The starting design is an 84-residue minibinder that rests two helices against its target, an HNH nuclease domain-containing protein from Pseudomonadota. All structures and effects on binding described here are computed, and none has been tested experimentally.

Target sequence: MSDHFTIKDQSLLWYEEILESHLAEAEQKVDELLADTTVDDNGCKVTDTKGPRRVRFNGKSDRAYRFVLAVRSNYAPSTDELVRHRCHNRLCVNPEHLLFGSRLDNWLDEVDRKANGPGSHLL

Starting binder sequence: QKSQKMKKKMKKFRKIMKRIQQLKSKLAAKRQKLAALKAQQRLSSSAALAAEIAALEEEIQEIEDQIMQENNFLEDLLAEDWAN

Co-folded model of the target and the binder:
């Protein structure tokens, strides 16, 4: 690992290790998480929890939907890469309803455009 | 009315982003301090220095946890239907 290039994004480091060194165990955890859901009329795979379920793996924890998406996509997200629920159900862990968002700046610009309409010079 | 509700959500989003940036700045400063303390420990190890390093590592972990909680808040907002 090159020290002058690699700066300590803990999400990226954790998921890289999972995908490189613990993939079989992580896939099993994903299968367990998905099996412990209820499928609703929209195809959402919903956990029976008040908020988004968390998963603990390899000494750290994350939101179950993020862990499922990262493992099933074989992609290690950085901290700045958030998960968007296309189904608008934050309890859903179905990877087909999830995608990693663009960096936060791009999401902020998108939200600002929707709030003020096309061509707006707000703020 | 919808435009006003979206403007409120936008303010909340920006406020959370500002808190995250503040936490990231604090985290970067503490990580620089930790690296310096660990270099000093290699040169002259002591129990007091080891305790200082452990305490700083706990502070760093707490800040990392706070950033993840703020990301949870952002993802809650992003999951809402902003077209409504």
């Amino acid at each position: 690992m090159s020290d002058h290039f690699t700066i300590k994004d803990q999400s990226l480091l954790w998921y890289e290790e999972i995908l490189e060194s613990h993939l079989a165990e992580a896939e099993q955890k994903v299968d367990e998480l998905l099996a412990d859901t209820t499928v609703d009329d929209n195809g959402c795979k919903v956990t029976d929890t008040k908020g988004p379920r968390r998963v603990r793996f390899n000494g750290k924890s994350d939101r179950a939907y993020r862990f499922v998406l990262a493992v099933r996509s074989n992609y290690a997200p950085s901290t700045d890469e958030l998960v968007r629920h296309r189904c608008h159900n934050r309890l859903c862990v179905n990877p087909e309803h999830l995608l990693f968002g663009s960096r936060l700046d791009n999401w902020l610009d998108e939200v600002d455009r929707k709030a003020n309409g096309p061509g707006s010079h707000l703020l | 009315q919808k435009s006003q509700k979206m403007k409120k959500k936008m303010k909340k989003f920006r406020k959370i982003m500002k808190r995250i940036q503040q936490l990231k700045s604090k985290l970067a400063a503490k990580r620089q301090k930790l690296a310096a303390l660990k270099a000093q420990q290699r040169l002259s190890s002591s129990a007091a220095l080891a305790a200082e390093i452990a305490a700083l590592e706990e502070e760093i972990q707490e800040i990392e946890d706070q950033i993840m909680q703020e990301n949870n808040f952002l993802e809650d907002l992003l999951a809402e239907d902003w077209a409504n």

On helix 1 of the binder, Met6, Met10, Phe13 and Met17 lie along the target segment from Leu104 to Ala115, while Arg14 and Lys24 form salt bridges with target Asp112 and Asp80, respectively. On helix 2, the contacts run from Asn71 to Trp82. Within this stretch, binder Asn72 hydrogen-bonds to target Arg63, Glu75 to target Tyr65 and the Val83 backbone, and Asp76 pairs with target Arg90. Binder Leu74 and Leu78 rest against target Leu82 and Trp107, respectively.

Under E75D, the first candidate, predicted affinity for the target drops sharply. Binder Glu75 lies against target Tyr65, Leu82 and Val83 while making its hydrogen bonds, and with aspartate the binder has no reliable placement. Aspartate keeps the charge but is one methylene shorter, which suggests that the site depends on the reach of the side chain.

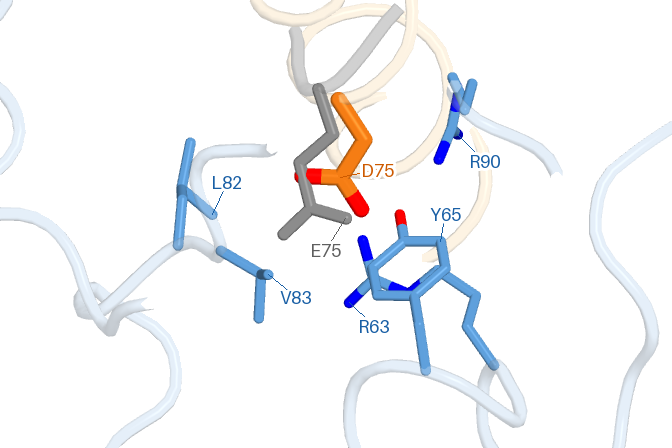
E75D laid onto the earlier design's pose, with the old side chain in gray, the new one in orange, and target Arg63, Tyr65, Leu82, Val83 and Arg90 in blue. Only one of the repeated predictions is pictured each time, with dashes for its possible hydrogen bonds; a bond that most other predictions lack is treated as absent in the text.

The mutation Q22K seems to help modeled binding. Neither glutamine nor lysine at this helix 1 position keeps a contact with the target. Elsewhere, binder Met68 comes to rest against target Thr79, but the contacts offer no direct explanation for the gain. Q22K is carried forward in the best design so far.

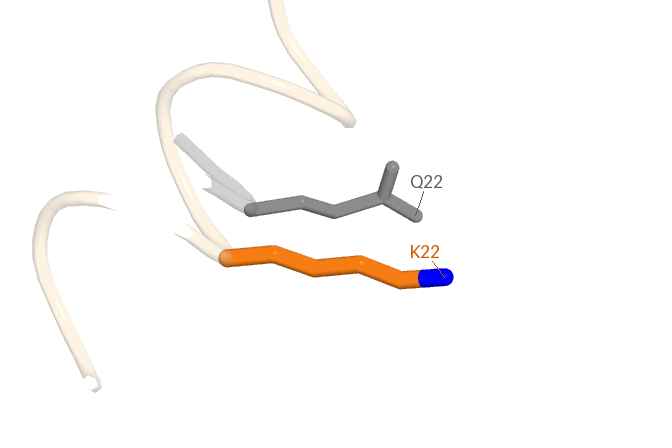
Q22K, with no target residue near enough to be drawn.

The E75S variant's predicted affinity sinks far below that of the best design so far. No dependable bound arrangement emerges. Serine can form hydrogen bonds, but it is uncharged and probably too short to span the distance to target Tyr65 and Val83 as glutamate does.

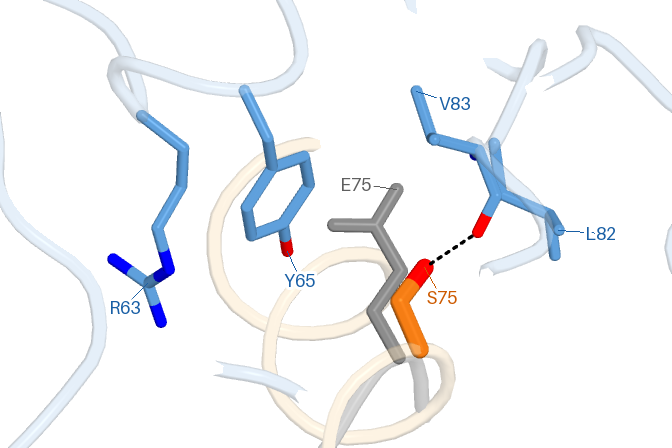
E75S beside target Arg63, Tyr65, Leu82 and Val83.

Evaluating L34I/L74A/E75L suggests poorer predicted binding. The binder adopts a different pose, in which Leu75 lies against target Trp107 and the glutamate's hydrogen bonds are gone. Binder Leu74 had contacted target Leu82 and Arg103, whereas Ala74 only grazes target Leu108. Binder position 34 has no lasting contact in either form. The loss of both a polar anchor and nonpolar bulk may explain the rearrangement, though the mutations cannot be judged separately.

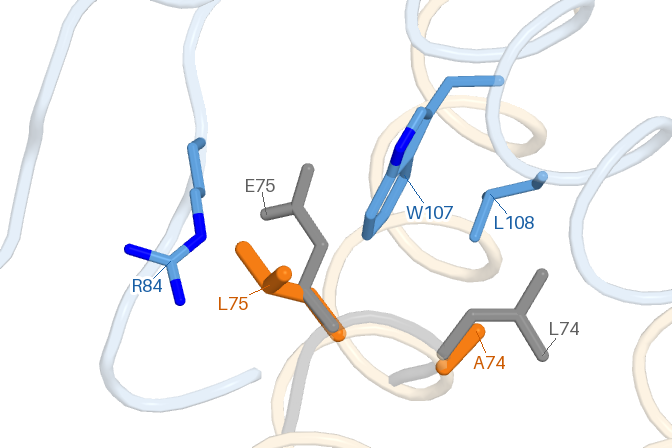
E75L and L74A, with the old binder laid onto the new pose, near target Arg84, Trp107 and Leu108.

For L78E, the computed consequence is much weaker binding. Binder Leu78 sits against target Asn106 and Trp107, and the glutamate variant finds no well-defined pose. A likely reason is that a carboxylate is costly to remove from water and replaces leucine poorly against an indole ring.

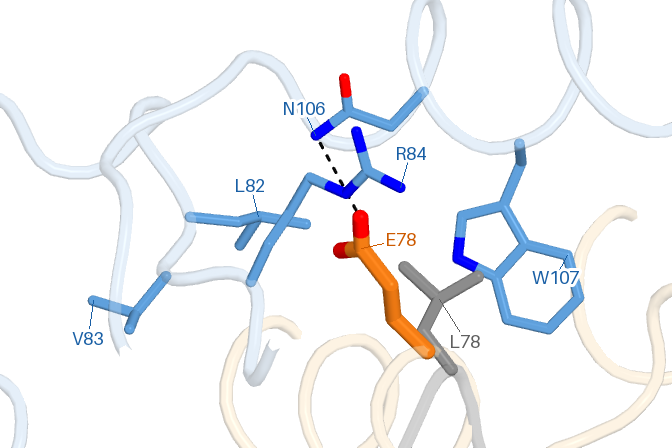
L78E among target Leu82, Val83, Arg84, Asn106 and Trp107.

Under M68F, expected affinity goes down. The methionine on helix 2 touches target Thr79, whereas phenylalanine meets target Arg54, Asp62 and Arg63, and the pose shifts. Target Arg63 trades its salt bridge with binder Asp76 for one with Glu75, and a backbone hydrogen bond involving binder Asn72 moves from target Arg63 to Arg90. Binder Phe13 gains target Leu104, while binder Glu64 loses target Gln10. The rigid ring appears to win its new contacts at the expense of the overall fit.

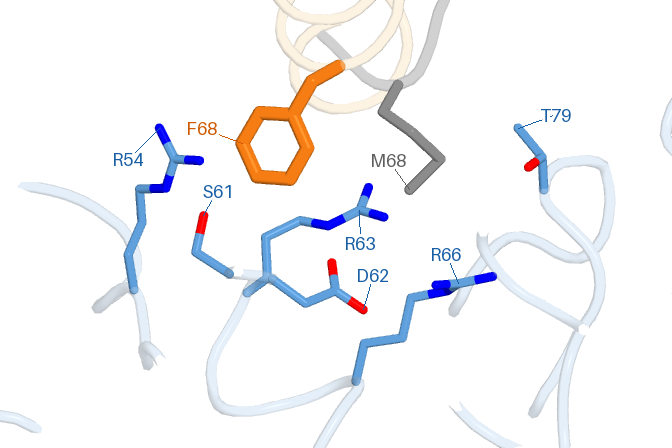
M68F with target Arg54, Ser61, Asp62, Arg63, Arg66 and Thr79.

D76W seems to hurt predicted binding badly. In the best design so far, binder Asp76 forms salt bridges with target Arg63 and Arg90. With tryptophan, the complex can no longer be modeled with confidence. The lost negative charge, the added bulk or both could be responsible.

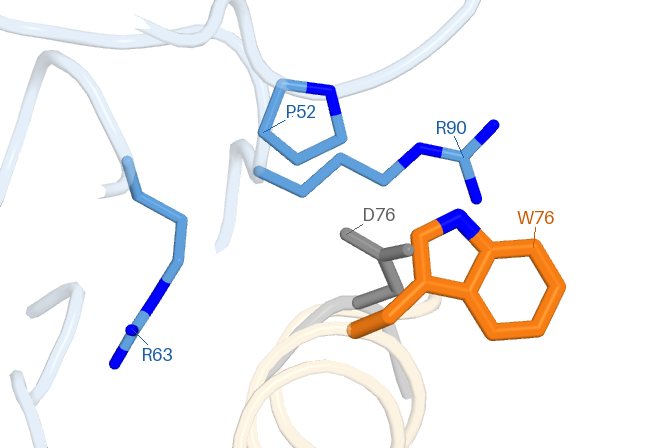
D76W near target Pro52, Arg63 and Arg90.

The K24R/R42K/E75G variant's affinity is predicted to fall far below that of the best design so far. Its position on the target is unresolved. Before mutation, binder Lys24 pairs with target Asp80 and binder Arg42 has no stable partner, and both replacements preserve charge. Glycine, however, removes the side chain that links binder position 75 to target Tyr65 and Val83. The earlier single mutations there make it a plausible cause, although this candidate does not isolate it.

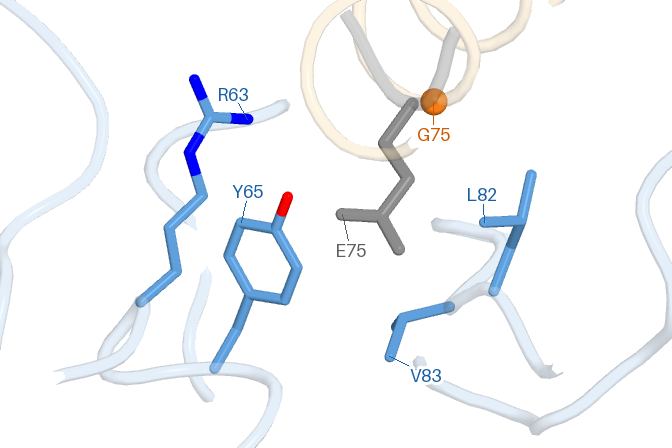
E75G laid onto the earlier design's pose, beside target Arg63, Tyr65, Leu82 and Val83.

Modeling K24P/L34M/I67A points to much poorer binding. No trustworthy pose results. Proline cannot keep the salt bridge from binder Lys24 to target Asp80, and it tends to disrupt a helix. Alanine shortens binder Ile67, which lightly brushes target Thr79 and Arg103, while binder Leu34 has no regular contact to lose. Damage to helix 1 is a reasonable but unproven explanation.

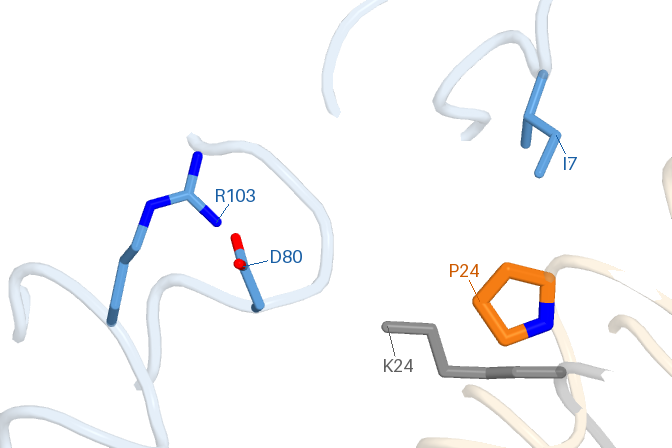
K24P near target Ile7, Asp80 and Arg103.

With M6F/E75S/A83Q, computed binding worsens greatly. Binder Met6 normally rests on target Val111 and Lys114, and binder Ala83 just reaches that same lysine, but the variant cannot be placed reliably. E75S causes a similar loss alone, so this result says little about the other two mutations.

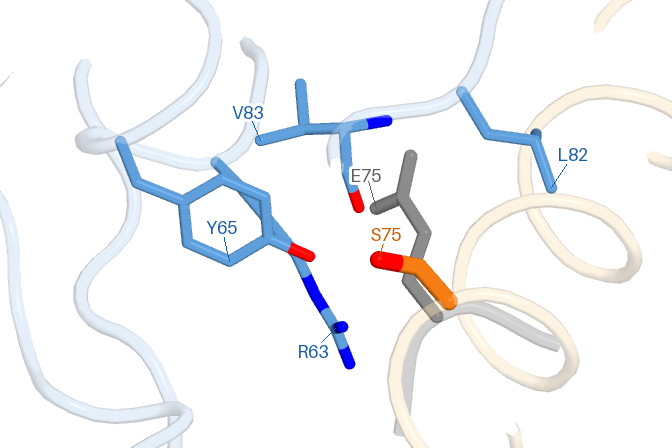
E75S laid onto the earlier design's pose, with target Arg63, Tyr65, Leu82 and Val83.

Under E64Y/D65E/A79P, predicted affinity falls steeply. Beforehand, binder Glu64 contacts target Gln10, binder Asp65 skims the same residue, and binder Ala79 lies against target Arg90. Afterward, the bound arrangement is uncertain. Proline lacks the backbone NH needed for helical hydrogen bonding and may distort this part of helix 2, but the other mutations could also contribute.

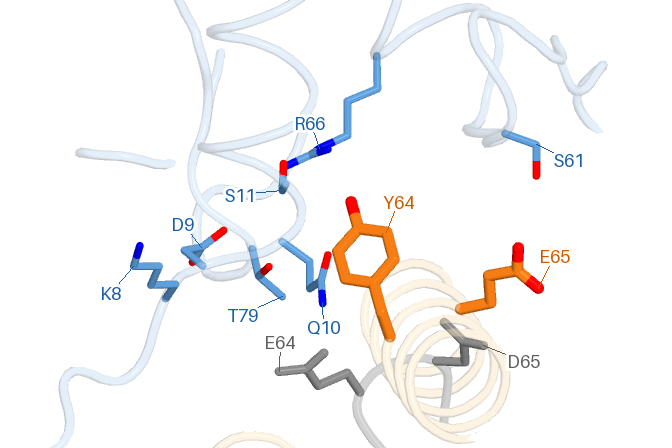
E64Y and D65E with nearby target residues, including Lys8, Asp9, Gln10, Arg66 and Thr79.

R42A appears to hurt modeled binding. Neither the arginine nor the alanine at this helix 1 position holds a contact with the target, so the contacts leave the decline unexplained.

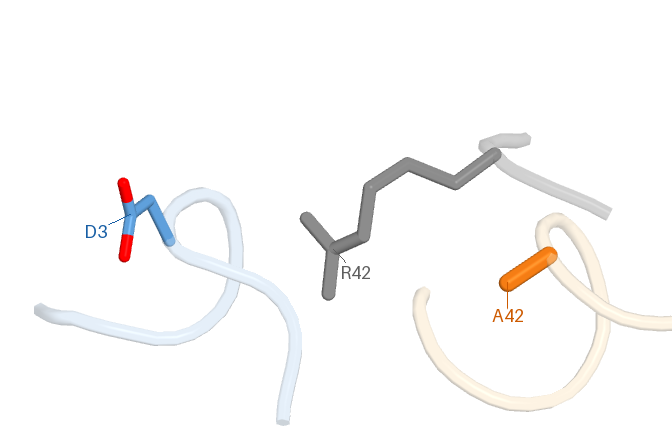
R42A near target Asp3.

The N72F variant's predicted affinity rises above that of the best design so far. Binder Asn72 lies against target Arg63 and shares a backbone hydrogen bond with it. Phenylalanine keeps the packing without that bond, and binder Met6 loses touch with target Lys114. An aromatic ring can interact favorably with arginine's flat, positively charged end, which may outweigh these losses. N72F is retained alongside Q22K.

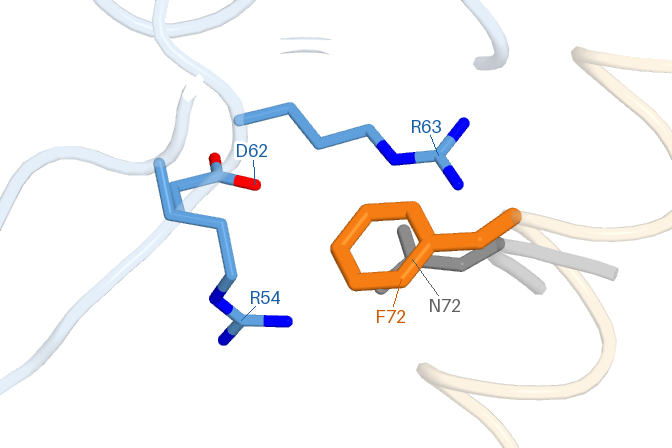
N72F beside target Arg54, Asp62 and Arg63.

Assessment of D81I suggests far poorer predicted binding. Binder Asp81, near the end of helix 2, makes only glancing contact with target His88, whereas isoleucine settles against target Val111. Binder Trp82 gains contact with target His88, and binder Ala79 loses target Arg90. The new hydrophobic contact may draw the helix end out of a better position, although these modest changes do not readily explain so large a loss.

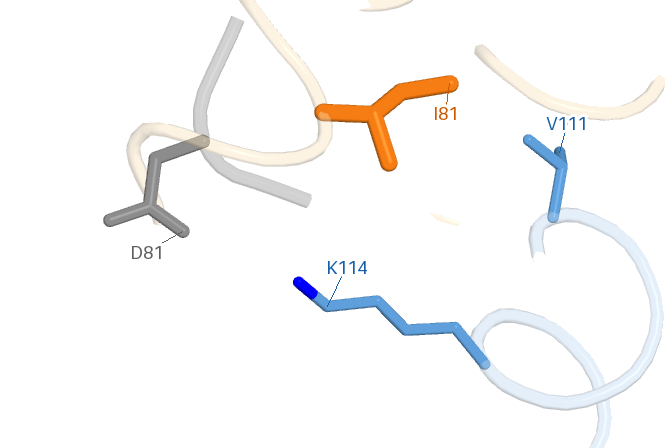
D81I, with the old binder laid onto the new pose, near target Val111 and Lys114.

In the case of I63L, computed binding holds about level. This helix 2 position has no persistent target contact with either side chain, consistent with a neutral exchange between similar hydrophobic residues. The mutation is not kept.

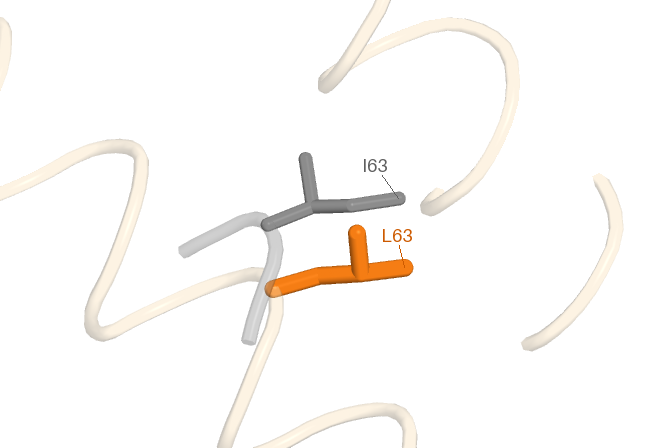
I63L, with no target residue within drawing distance.

Under E64N, expected affinity stays roughly steady. Asparagine touches target Gln10 as glutamate does, so the negative charge appears dispensable here. Binder Arg31 gains a contact with target Lys8, and binder Phe72 a backbone hydrogen bond with target Arg63, without a clear net benefit. The best design so far keeps Glu64.

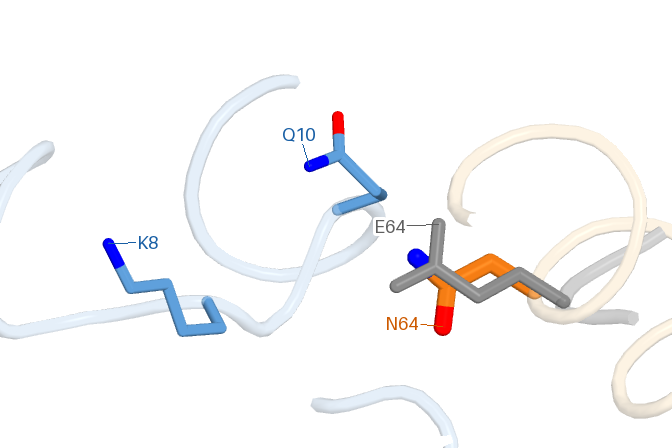
E64N beside target Lys8 and Gln10.

The combination K38L/A39R/A79N seems to help predicted binding. Binder positions 38 and 39, previously without stable contacts, now reach the target's N-terminal loop. Leu38 brushes target Phe5 and Ile7, while Arg39 lies against target Asp3 and Phe5 and hydrogen-bonds to the Asp3 backbone. On helix 2, Asn79 keeps the alanine's contacts with target His85 and Arg90, and it packs against and hydrogen-bonds to target His88, where alanine had a backbone hydrogen bond.

The pose also shifts, bringing binder Met6 onto target Trp107 and Glu110. Binder Lys9 moves near the like-charged target Arg113, and binder Gln61 loses a hydrogen bond to target Gln10. The gain may come from a broader interface, but no single mutation can be credited. All three are carried forward.

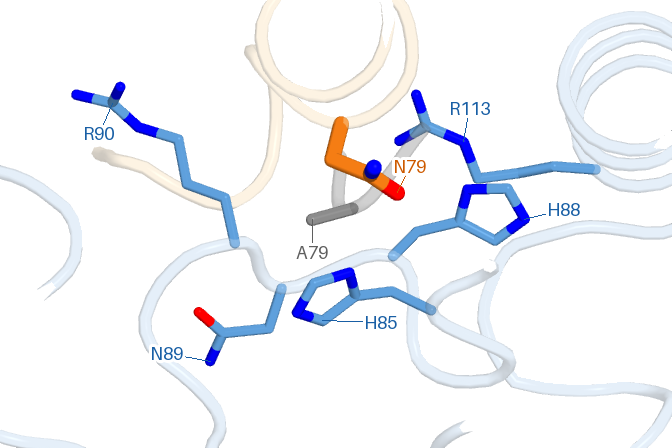
A79N among target His85, His88, Asn89, Arg90 and Arg113.

The Q69E variant's modeled affinity stays about level with that of the best design so far. Binder position 69 engages the target in neither form. Farther along helix 2, Glu80 gains a backbone hydrogen bond with target Arg113, Trp82 exchanges target Asn89 for Glu110, and Asn79 loses target Arg90. These changes appear to balance, and the mutation is not adopted.

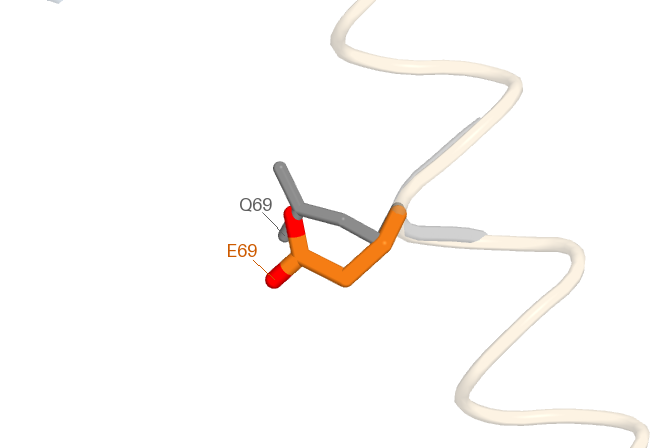
Q69E, with no target residue close enough to appear.

Evaluating R31K suggests essentially unchanged predicted binding. Both side chains extend from helix 1 to lie against target Ile7, and lysine adds a hydrogen bond to its backbone. Either long, positively charged residue seems to serve, and the binder keeps Arg31.

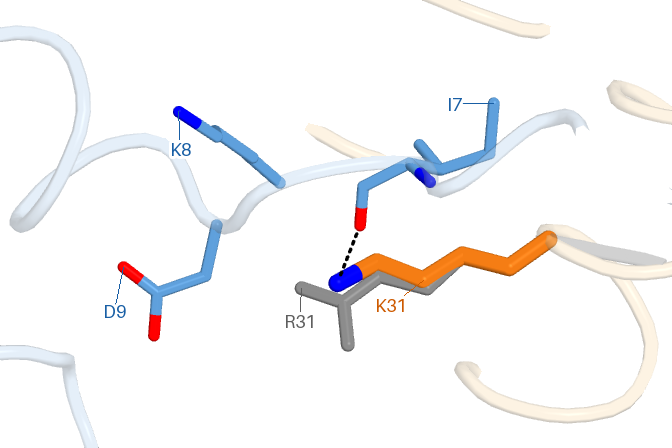
R31K near target Ile7, Lys8 and Asp9.

The best design overall carries Q22K/K38L/A39R/N72F/A79N. It is predicted to bind far better than the starting design, and its interface is modeled with confidence.

Final binder sequence: QKSQKMKKKMKKFRKIMKRIQKLKSKLAAKRQKLAALLRQQRLSSSAALAAEIAALEEEIQEIEDQIMQENFFLEDLLNEDWAN

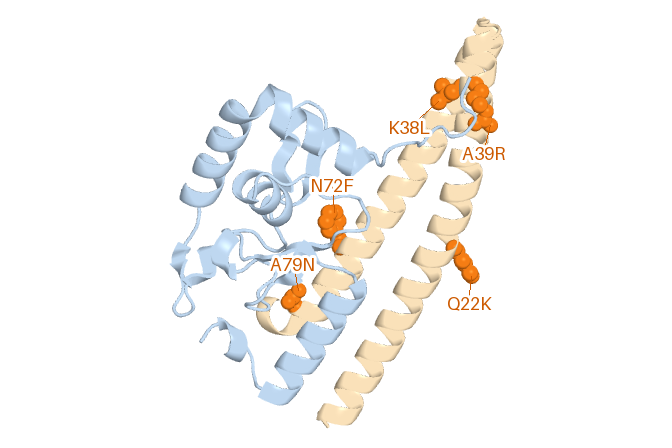
The whole final complex, with the target in pale blue, the binder in pale orange, and the side chains that differ from the start as orange spheres.

The predictions favor a binder anchored by the latter part of helix 2. Binder position 75 is best served by glutamate, which reaches target Tyr65 and the Val83 backbone. Position 76 suits an aspartate paired with target Arg63 and Arg90, and position 78 a hydrophobic residue such as leucine against target Trp107. Phenylalanine is preferred to asparagine at position 72, beside target Arg63. Binder Leu74 against target Leu82 and binder Asn79 against target His88 also belong to the favored interface, though these positions were varied only in combinations.

On helix 1, the favored design presents nonpolar side chains at positions 6, 10, 13 and 17 to the target helix bearing Arg103 and Trp107, and it pairs Lys24 with target Asp80. Binder Leu38 and Arg39, introduced together with Asn79, extend the interface to the target's N-terminal loop. Lysine at binder position 22 and arginine at 42 are also preferred, for unclear reasons, while positions 31, 63, 64 and 69 tolerate the modest changes tried. The predictions argue against shortening binder Glu75, placing a negative charge at 78, or introducing tryptophan at 76, phenylalanine at 68 or isoleucine at 81. Proline within either helix is also best avoided, although that evidence comes from candidates with several mutations.